Biochemist: The target is a SnoaL-like domain-containing protein from the Bacteroidota/Chlorobiota group: MRLFLCIITISLLSSMSFAQSTSVSDEIKAMILNDQKVANETNENLNNYSKAGALEFWSSGGLLNSVTNEVLVNRFDNLSLQAKHIEVISIAGGQAAVAMYYNEGSMKPQNAGSVDHYLTRITQVFVKEEGEWVIVAAHFSPVTGGSGTSQTSTDN

The starting design is a 68-residue minibinder: ETQEERIRRILEALLPIYEAKGDKEAVIRIEFALRVVDSVPEDEEVKVTIRLVNGKLRVKPYLLPKEN

In silico complex, binder last:
Amino acid sequence: MRLFLCIITISLLSSMSFAQSTSVSDEIKAMILNDQKVANETNENLNNYSKAGALEFWSSGGLLNSVTNEVLVNRFDNLSLQAKHIEVISIAGGQAAVAMYYNEGSMKPQNAGSVDHYLTRITQVFVKEEGEWVIVAAHFSPVTGGSGTSQTSTDN
Amino acid sequence: ETQEERIRRILEALLPIYEAKGDKEAVIRIEFALRVVDSVPEDEEVKVTIRLVNGKLRVKPYLLPKEN
């Protein structure tokens, strides 16, 4: 005997909101912006990874991390970040997307030192699972005065 | 009953159900949404979507500007 529970949407938009076609890019941008706003208000970040987990390089350095949706809320004493310049590439016929953007601001993680000027470049890869965009891969790198590939000359 | 009070009441009713099921992820998501409800700025309103898909509860909070 199966118990079917339909999707329950608690919020009814009382304004003139209605279902309208939204591009993958608009969906992903809205999600990134909302998730950061919610995190700033709660000083908590909740990740939403694929059922299979995700692979991430973190801006703190270190080796490749394998993460799962055994969900850990990351807590901060304060968190004030803004996602900026979000560009989205829709792939696989709209079943996946790549977002590239910057996250800038300040933070004090509960178990680490303050970062007064957090600035990272972010690549996140999303897939659509059961109507929801979830993360399968991410790369966070700080924007610093350090070196990347030596561009040994700029010929004048 | 305000929209925030209704959302809180629903989430608080769901919490013990998913605790009894031993669904740790659902519990974490419900608790996170409750904290968002408790942190809503004066100029914003909260919206929470709740979906049950293949026995998995999906809870996602949103903060929206209030309309004037």

Where do they meet?

Structural biologist: The site centers on a target helix carrying Asn34, Asp35, Lys37, Val38, Glu41 and Thr42. It extends to the target's Glu44, Leu46 and Asn48, and to patches around Val71 and Glu132. The binder covers this rather acidic surface mainly with its second helix and two strands. All the structures and binding effects here are computed, and would need confirming by experiment.

Biochemist: What happens with V36A+S39K?

Structural biologist: Predicted affinity rises, and this variant becomes the running best. Both mutations lie in the binder's second helix. Ala36 only grazes target Val38 and Thr42, where valine rests firmly, while Lys39 reaches target Glu41 and Thr42 more fully than serine. Binder Lys56 also gains a salt bridge to target Glu70. A long, positive side chain plausibly suits this acidic edge, but neither mutation is tested alone.

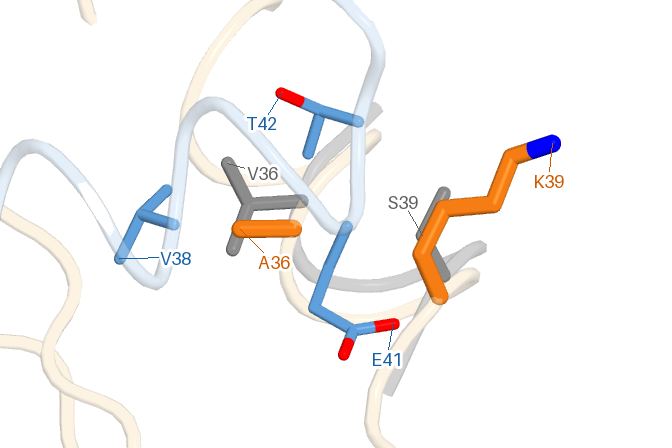
V36A+S39K beside target Val38, Glu41 and Thr42, with old side chains gray, new ones orange and target residues blue. Only one of the repeated predictions is pictured each time, with dashes for its possible hydrogen bonds; a bond that most other predictions lack is treated as absent in the text.

Biochemist: Building on that, what about I28V+P61I+Y62K?

Structural biologist: It ranks far worse and is dropped. In the second helix, the shorter Val28 contacts target Leu72 instead of Val71. Binder positions 61 and 62, in the second strand, keep their contacts with target Asn34, but binder Lys39 leaves target Glu41. Altered packing or the loss of proline's rigidity could be responsible.

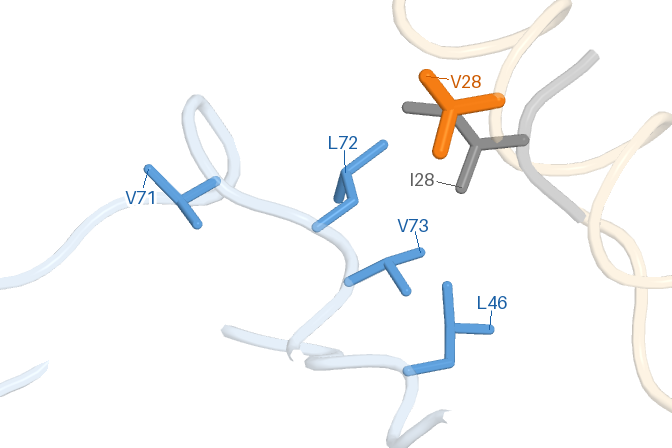
I28V with target Leu46, Val71, Leu72 and Val73.

Biochemist: And I7V+R29I+V53N?

Structural biologist: Predicted affinity falls sharply, so the running best stays. In the second helix, Arg29's hydrogen bond to target Asn48 gives way to an isoleucine contact with target Val71. Binder position 7, in the first helix, remains off the interface, and position 53, in the first strand, only brushes target Glu130 either way. Losing arginine's bond and charge may matter, though the other mutations could contribute.

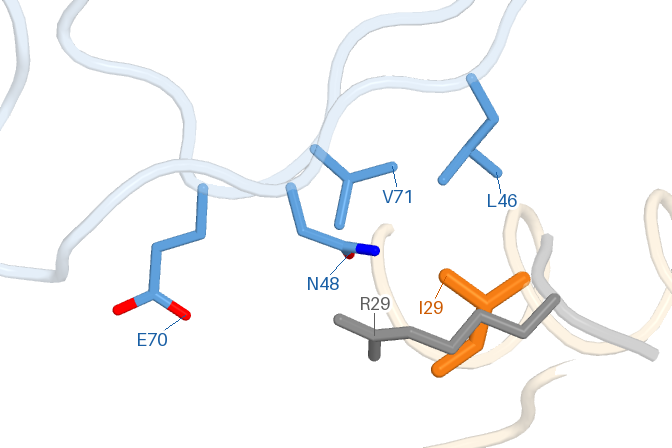
R29I with target Leu46, Asn48, Glu70 and Val71.

Biochemist: How does E25D fare?

Structural biologist: It is expected to be a stronger binder, and is carried forward. Glu25, in the binder's second helix, lies against target Glu70 and Val71, putting two negative charges close together. The shorter aspartate keeps the Val71 contact and hydrogen-bonds to that residue's backbone. This bond, perhaps with less repulsion, seems to outweigh losing the links from binder Arg29 and Lys56 to target Asn48 and Glu70.

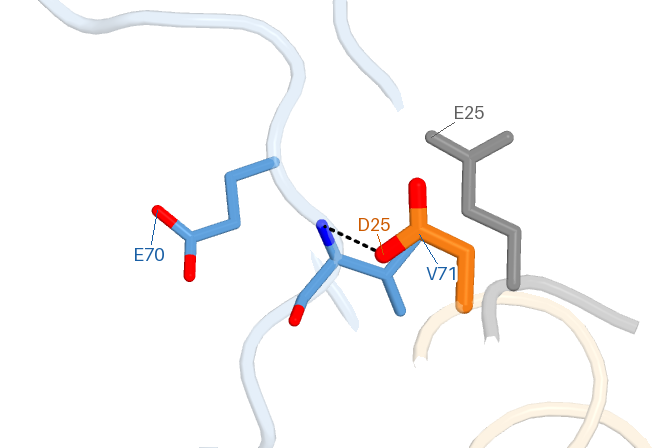
E25D with target Glu70 and Val71.

Biochemist: What does Q3L+I10F+L63K do?

Structural biologist: The variant ranks far worse and is set aside. In the first helix, Leu3 merely skims target Leu5 and Cys6, and position 10 still has no lasting contact. In the second strand, Lys63 keeps leucine's contacts and adds a salt bridge to target Glu41. However, the binder shifts, its Lys39 leaves that glutamate, and its Asp25 and Glu44 approach target acids. A new salt bridge evidently need not improve the whole interface.

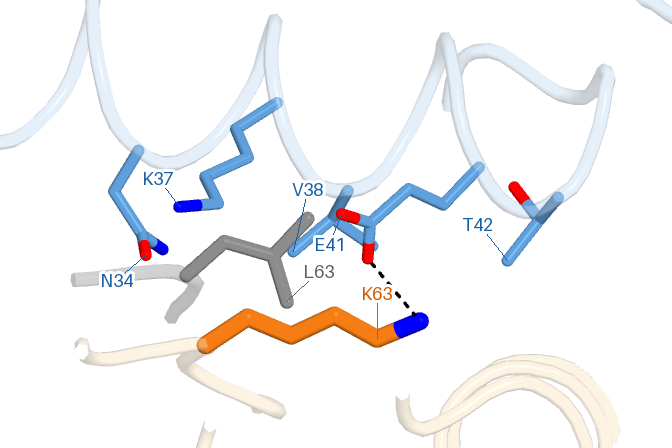
L63K with target Asn34, Lys37, Val38 and Glu41.

Biochemist: What about E45Y?

Structural biologist: Predicted affinity is essentially unchanged, so the binder keeps Glu45. The pose moves, but neither side chain at this first-strand position steadily touches the target, apparently leaving the aromatic ring little to contribute.

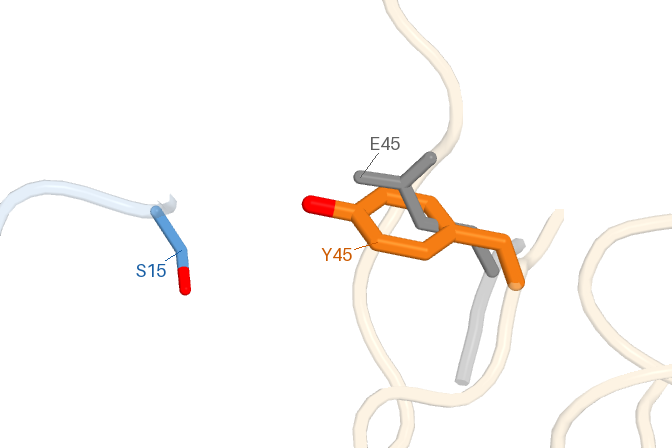
E45Y with target Ser15.

Biochemist: And K47V, along the same strand?

Structural biologist: It ranks about the same and is not kept. Binder Lys47 has no persistent partner on the target, and valine makes only glancing contact with target Ser11.

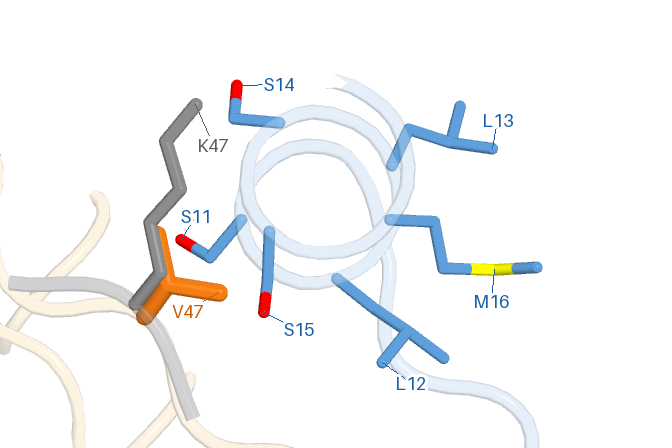
K47V with the target stretch from Ser11 to Met16.

Biochemist: How about K47I?

Structural biologist: The ranking again hardly moves, and Lys47 stays. Isoleucine finds no stable target contact either. Branched hydrophobic residues generally suit strands, but here they seem to have little target surface to bury.

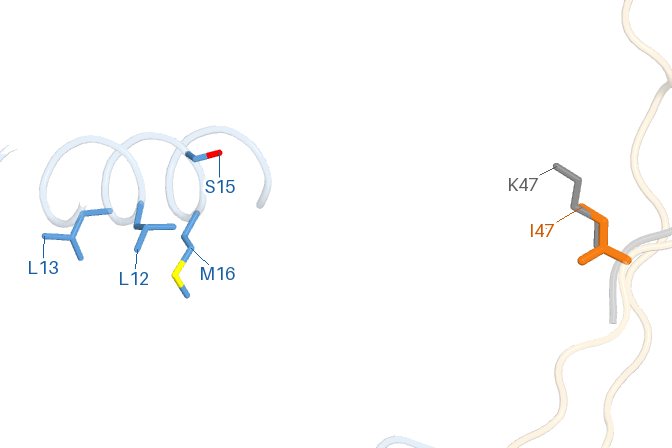
K47I with target Leu12, Leu13, Ser15 and Met16.

Biochemist: What comes of R35H+V53R+R58H?

Structural biologist: This is expected to be a much weaker binder, and is discarded. In the running best, Arg35 in the second helix forms a salt bridge with target Glu44, Arg58 in the second strand forms another with target Glu132, and Val53 rests against target Glu130. The variant cannot be placed reliably, so its contacts are unknown. Histidine is shorter than arginine and mostly neutral, so it probably cannot sustain those bridges.

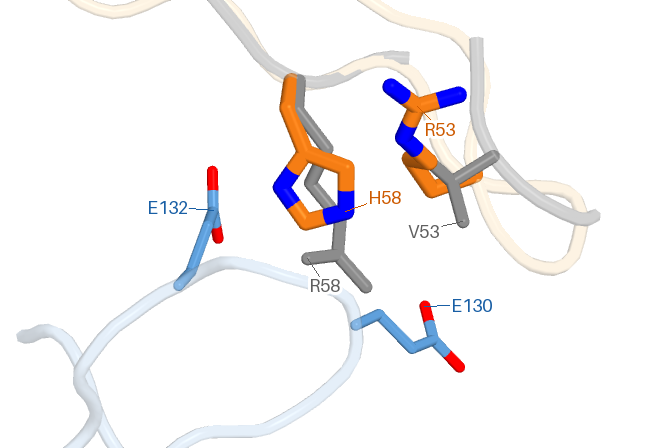
V53R+R58H with target Glu130 and Glu132, the variant laid onto the earlier design's pose.

Biochemist: And R35Q alone?

Structural biologist: Predicted affinity falls steeply, so the binder retains Arg35. Again, no trustworthy binding arrangement emerges. Glutamine can form hydrogen bonds but has no charge to pair with target Glu44. This single mutation suggests that the arginine is an anchor, despite the like charge of target Arg75 nearby.

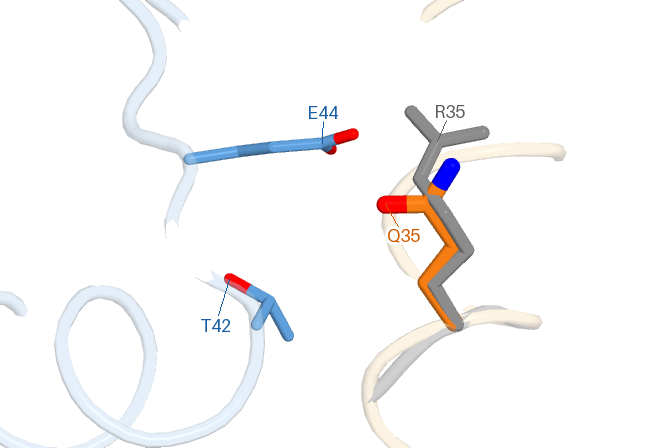
R35Q with target Thr42 and Glu44, the variant laid onto the earlier design's pose.

Biochemist: What happens with F32H?

Structural biologist: It ranks better and becomes the running best. Phe32, in the binder's second helix, sits against target Val38, Glu44 and Leu46. Histidine preserves those contacts, touches target Thr42 and hydrogen-bonds to target Glu44. A ring with polar nitrogens seems to suit a patch that is part greasy, part charged. Nearby, binder Arg29 regains its bond to target Asn48, while binder Ile28 and Arg35 reach target Val73 and Thr42, respectively.

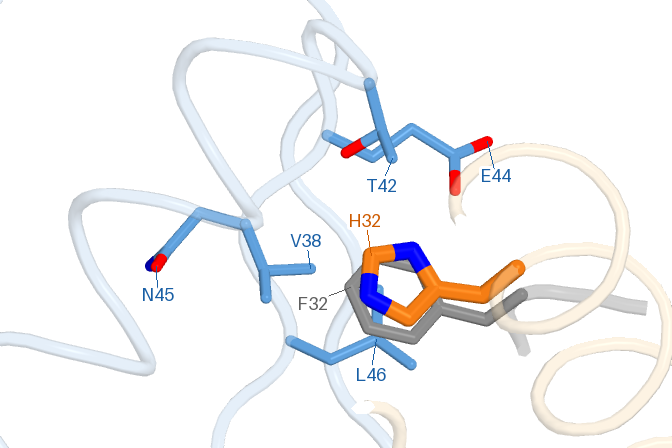
F32H with target Val38, Thr42, Glu44 and Leu46.

Biochemist: How does D25L+Y62F compare?

Structural biologist: Predicted affinity falls, and neither mutation is kept. Leucine's side chain cannot make Asp25's hydrogen bond to the backbone of target Val71, and it loses steady contact altogether. Binder Ile28 also parts from Val71. Phe62 lies against target Asn34 just as tyrosine does, making position 25 the likelier cause, although it is not isolated.

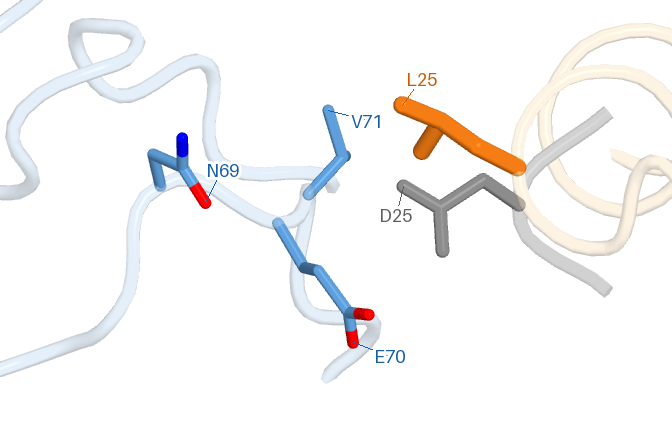
D25L with target Asn69, Glu70 and Val71.

Biochemist: What about Q3S+E44D+L63M?

Structural biologist: That variant is expected to be a stronger binder, and all three mutations go forward. Binder position 3 remains off the interface. Asp44, in the first strand, retains the salt bridge to target Lys37. Met63, like leucine, bonds through its backbone to target Asn34 and nestles against target Lys37, Val38 and Glu41. Binder Lys39 gains contact with target Thr42, but such similar contacts do not clearly explain the improvement.

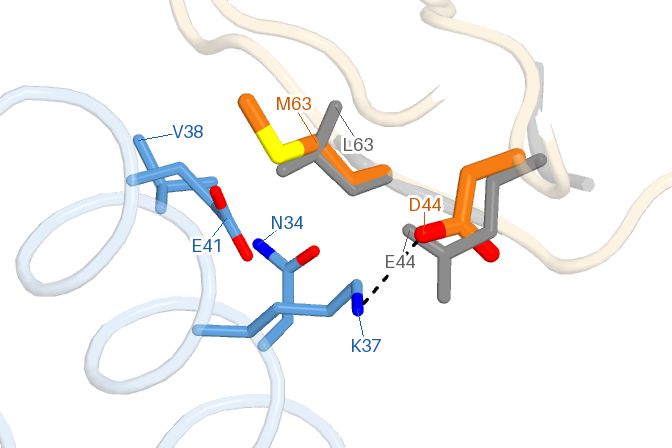
E44D+L63M with target Asn34, Lys37, Val38 and Glu41.

Biochemist: And E12K+D44E+L64F?

Structural biologist: It ranks about level with the running best, which stays. Binder positions 12, in the first helix, and 64, in the second strand, have no lasting target contact before or after. Binder Lys39 loses target Thr42, while the restored glutamate still pairs with target Lys37, suggesting that either acid serves.

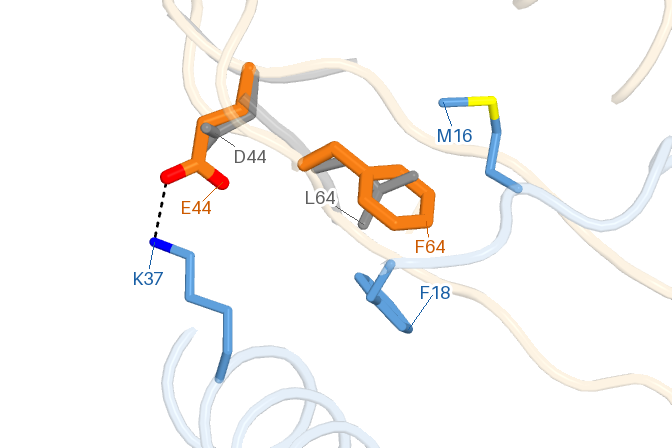
D44E+L64F with target Met16, Phe18 and Lys37, the old binder laid onto the new pose.

Biochemist: What does R51K do?

Structural biologist: Predicted affinity holds roughly steady, and Arg51 is retained. This first-strand arginine hydrogen-bonds to the backbone of target Glu130. With lysine, the binder shifts and forms a salt bridge to target Glu132 instead, possibly an even trade.

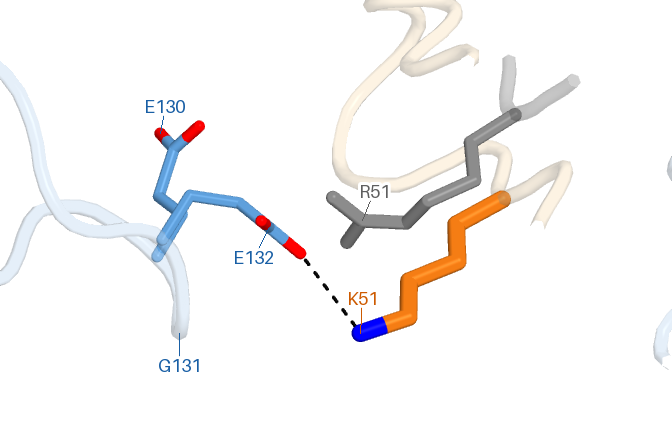
R51K with target Glu130, Gly131 and Glu132.

Biochemist: How does the reversal M63L fare?

Structural biologist: It ranks much the same, so Met63 remains. Leucine touches the same target residues. The pose shifts, with binder His32 gaining contact with target Val38 and binder Lys39 losing target Thr42. Either hydrophobic side chain appears adequate, which argues against crediting methionine alone for the earlier gain.

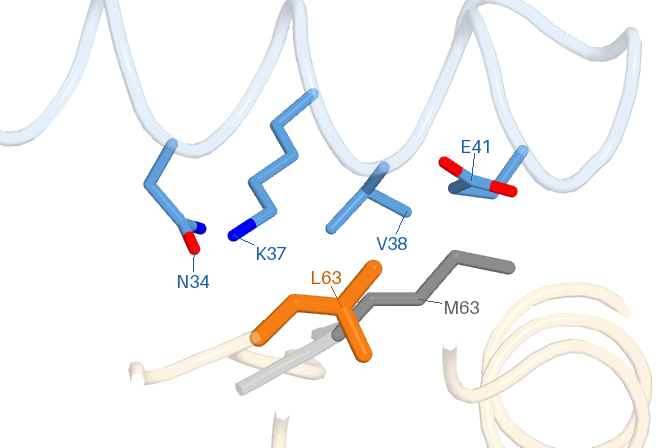
M63L with target Asn34, Lys37, Val38 and Glu41.

Biochemist: What about R35W?

Structural biologist: It ranks far worse and is not adopted. Tryptophan still lies against target Thr42 and Glu44, and hydrogen-bonds to the Thr42 backbone, but the salt bridge is gone. The binder moves, its Asp25 and Arg29 lose their packing against target Val71, and Arg29 swaps target Asn48 for the backbone of Asn47. Together with the histidine and glutamine variants, this suggests that neither bulk nor hydrogen bonding replaces arginine's charge and reach.

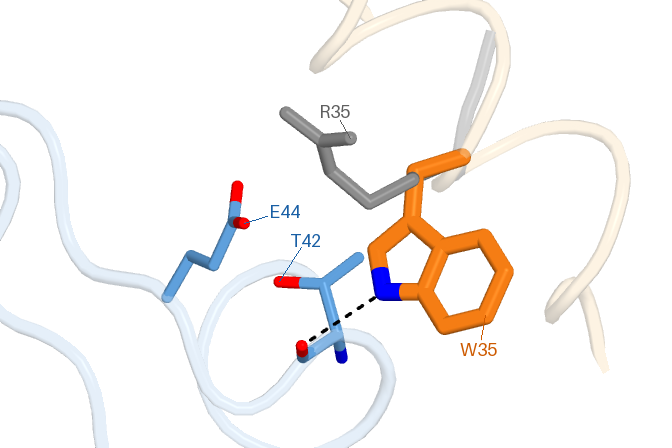
R35W with target Thr42 and Glu44, the old binder laid onto the new pose.

Biochemist: Which design is best overall?

Structural biologist: The one carrying Q3S+E25D+F32H+V36A+S39K+E44D+L63M. It ranks far better than the start, and its interface is predicted with confidence. Its sequence is: ETSEERIRRILEALLPIYEAKGDKDAVIRIEHALRAVDKVPEDDEVKVTIRLVNGKLRVKPYMLPKEN

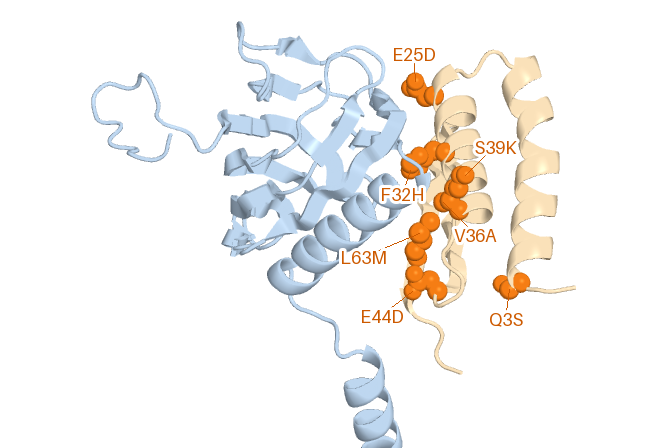
The whole final complex, with the target pale blue, the binder pale orange and side chains that differ from the start as orange spheres.

Biochemist: So what does this target want from a binder?

Structural biologist: The predictions favor a second helix with arginine at 35 and histidine at 32, both engaging target Glu44, and a short aspartate at 25 beside target Val71, even though target Glu70 remains close. Single mutations support those choices. Less directly, they favor keeping binder Ile28 against target Val71 and Val73, Arg29 at target Asn48, and Lys39 along target Glu41 and Thr42.

On the strands, the favored design has an acid at 44 for target Lys37, and methionine or leucine at 63 against the target helix. Binder Lys56, Arg58 and Lys60 pair with target Glu70, Glu132 and Asp35, respectively, though none is tested alone. The binder's backbone at 61 and 63 holds target Asn34.

The predictions argue against neutral replacements for Arg35 and, more tentatively, against hydrophobic residues at 25 or 29 and lysine at 63. Adding hydrophobic side chains at binder positions 45 or 47, away from the main interface, brings no expected gain.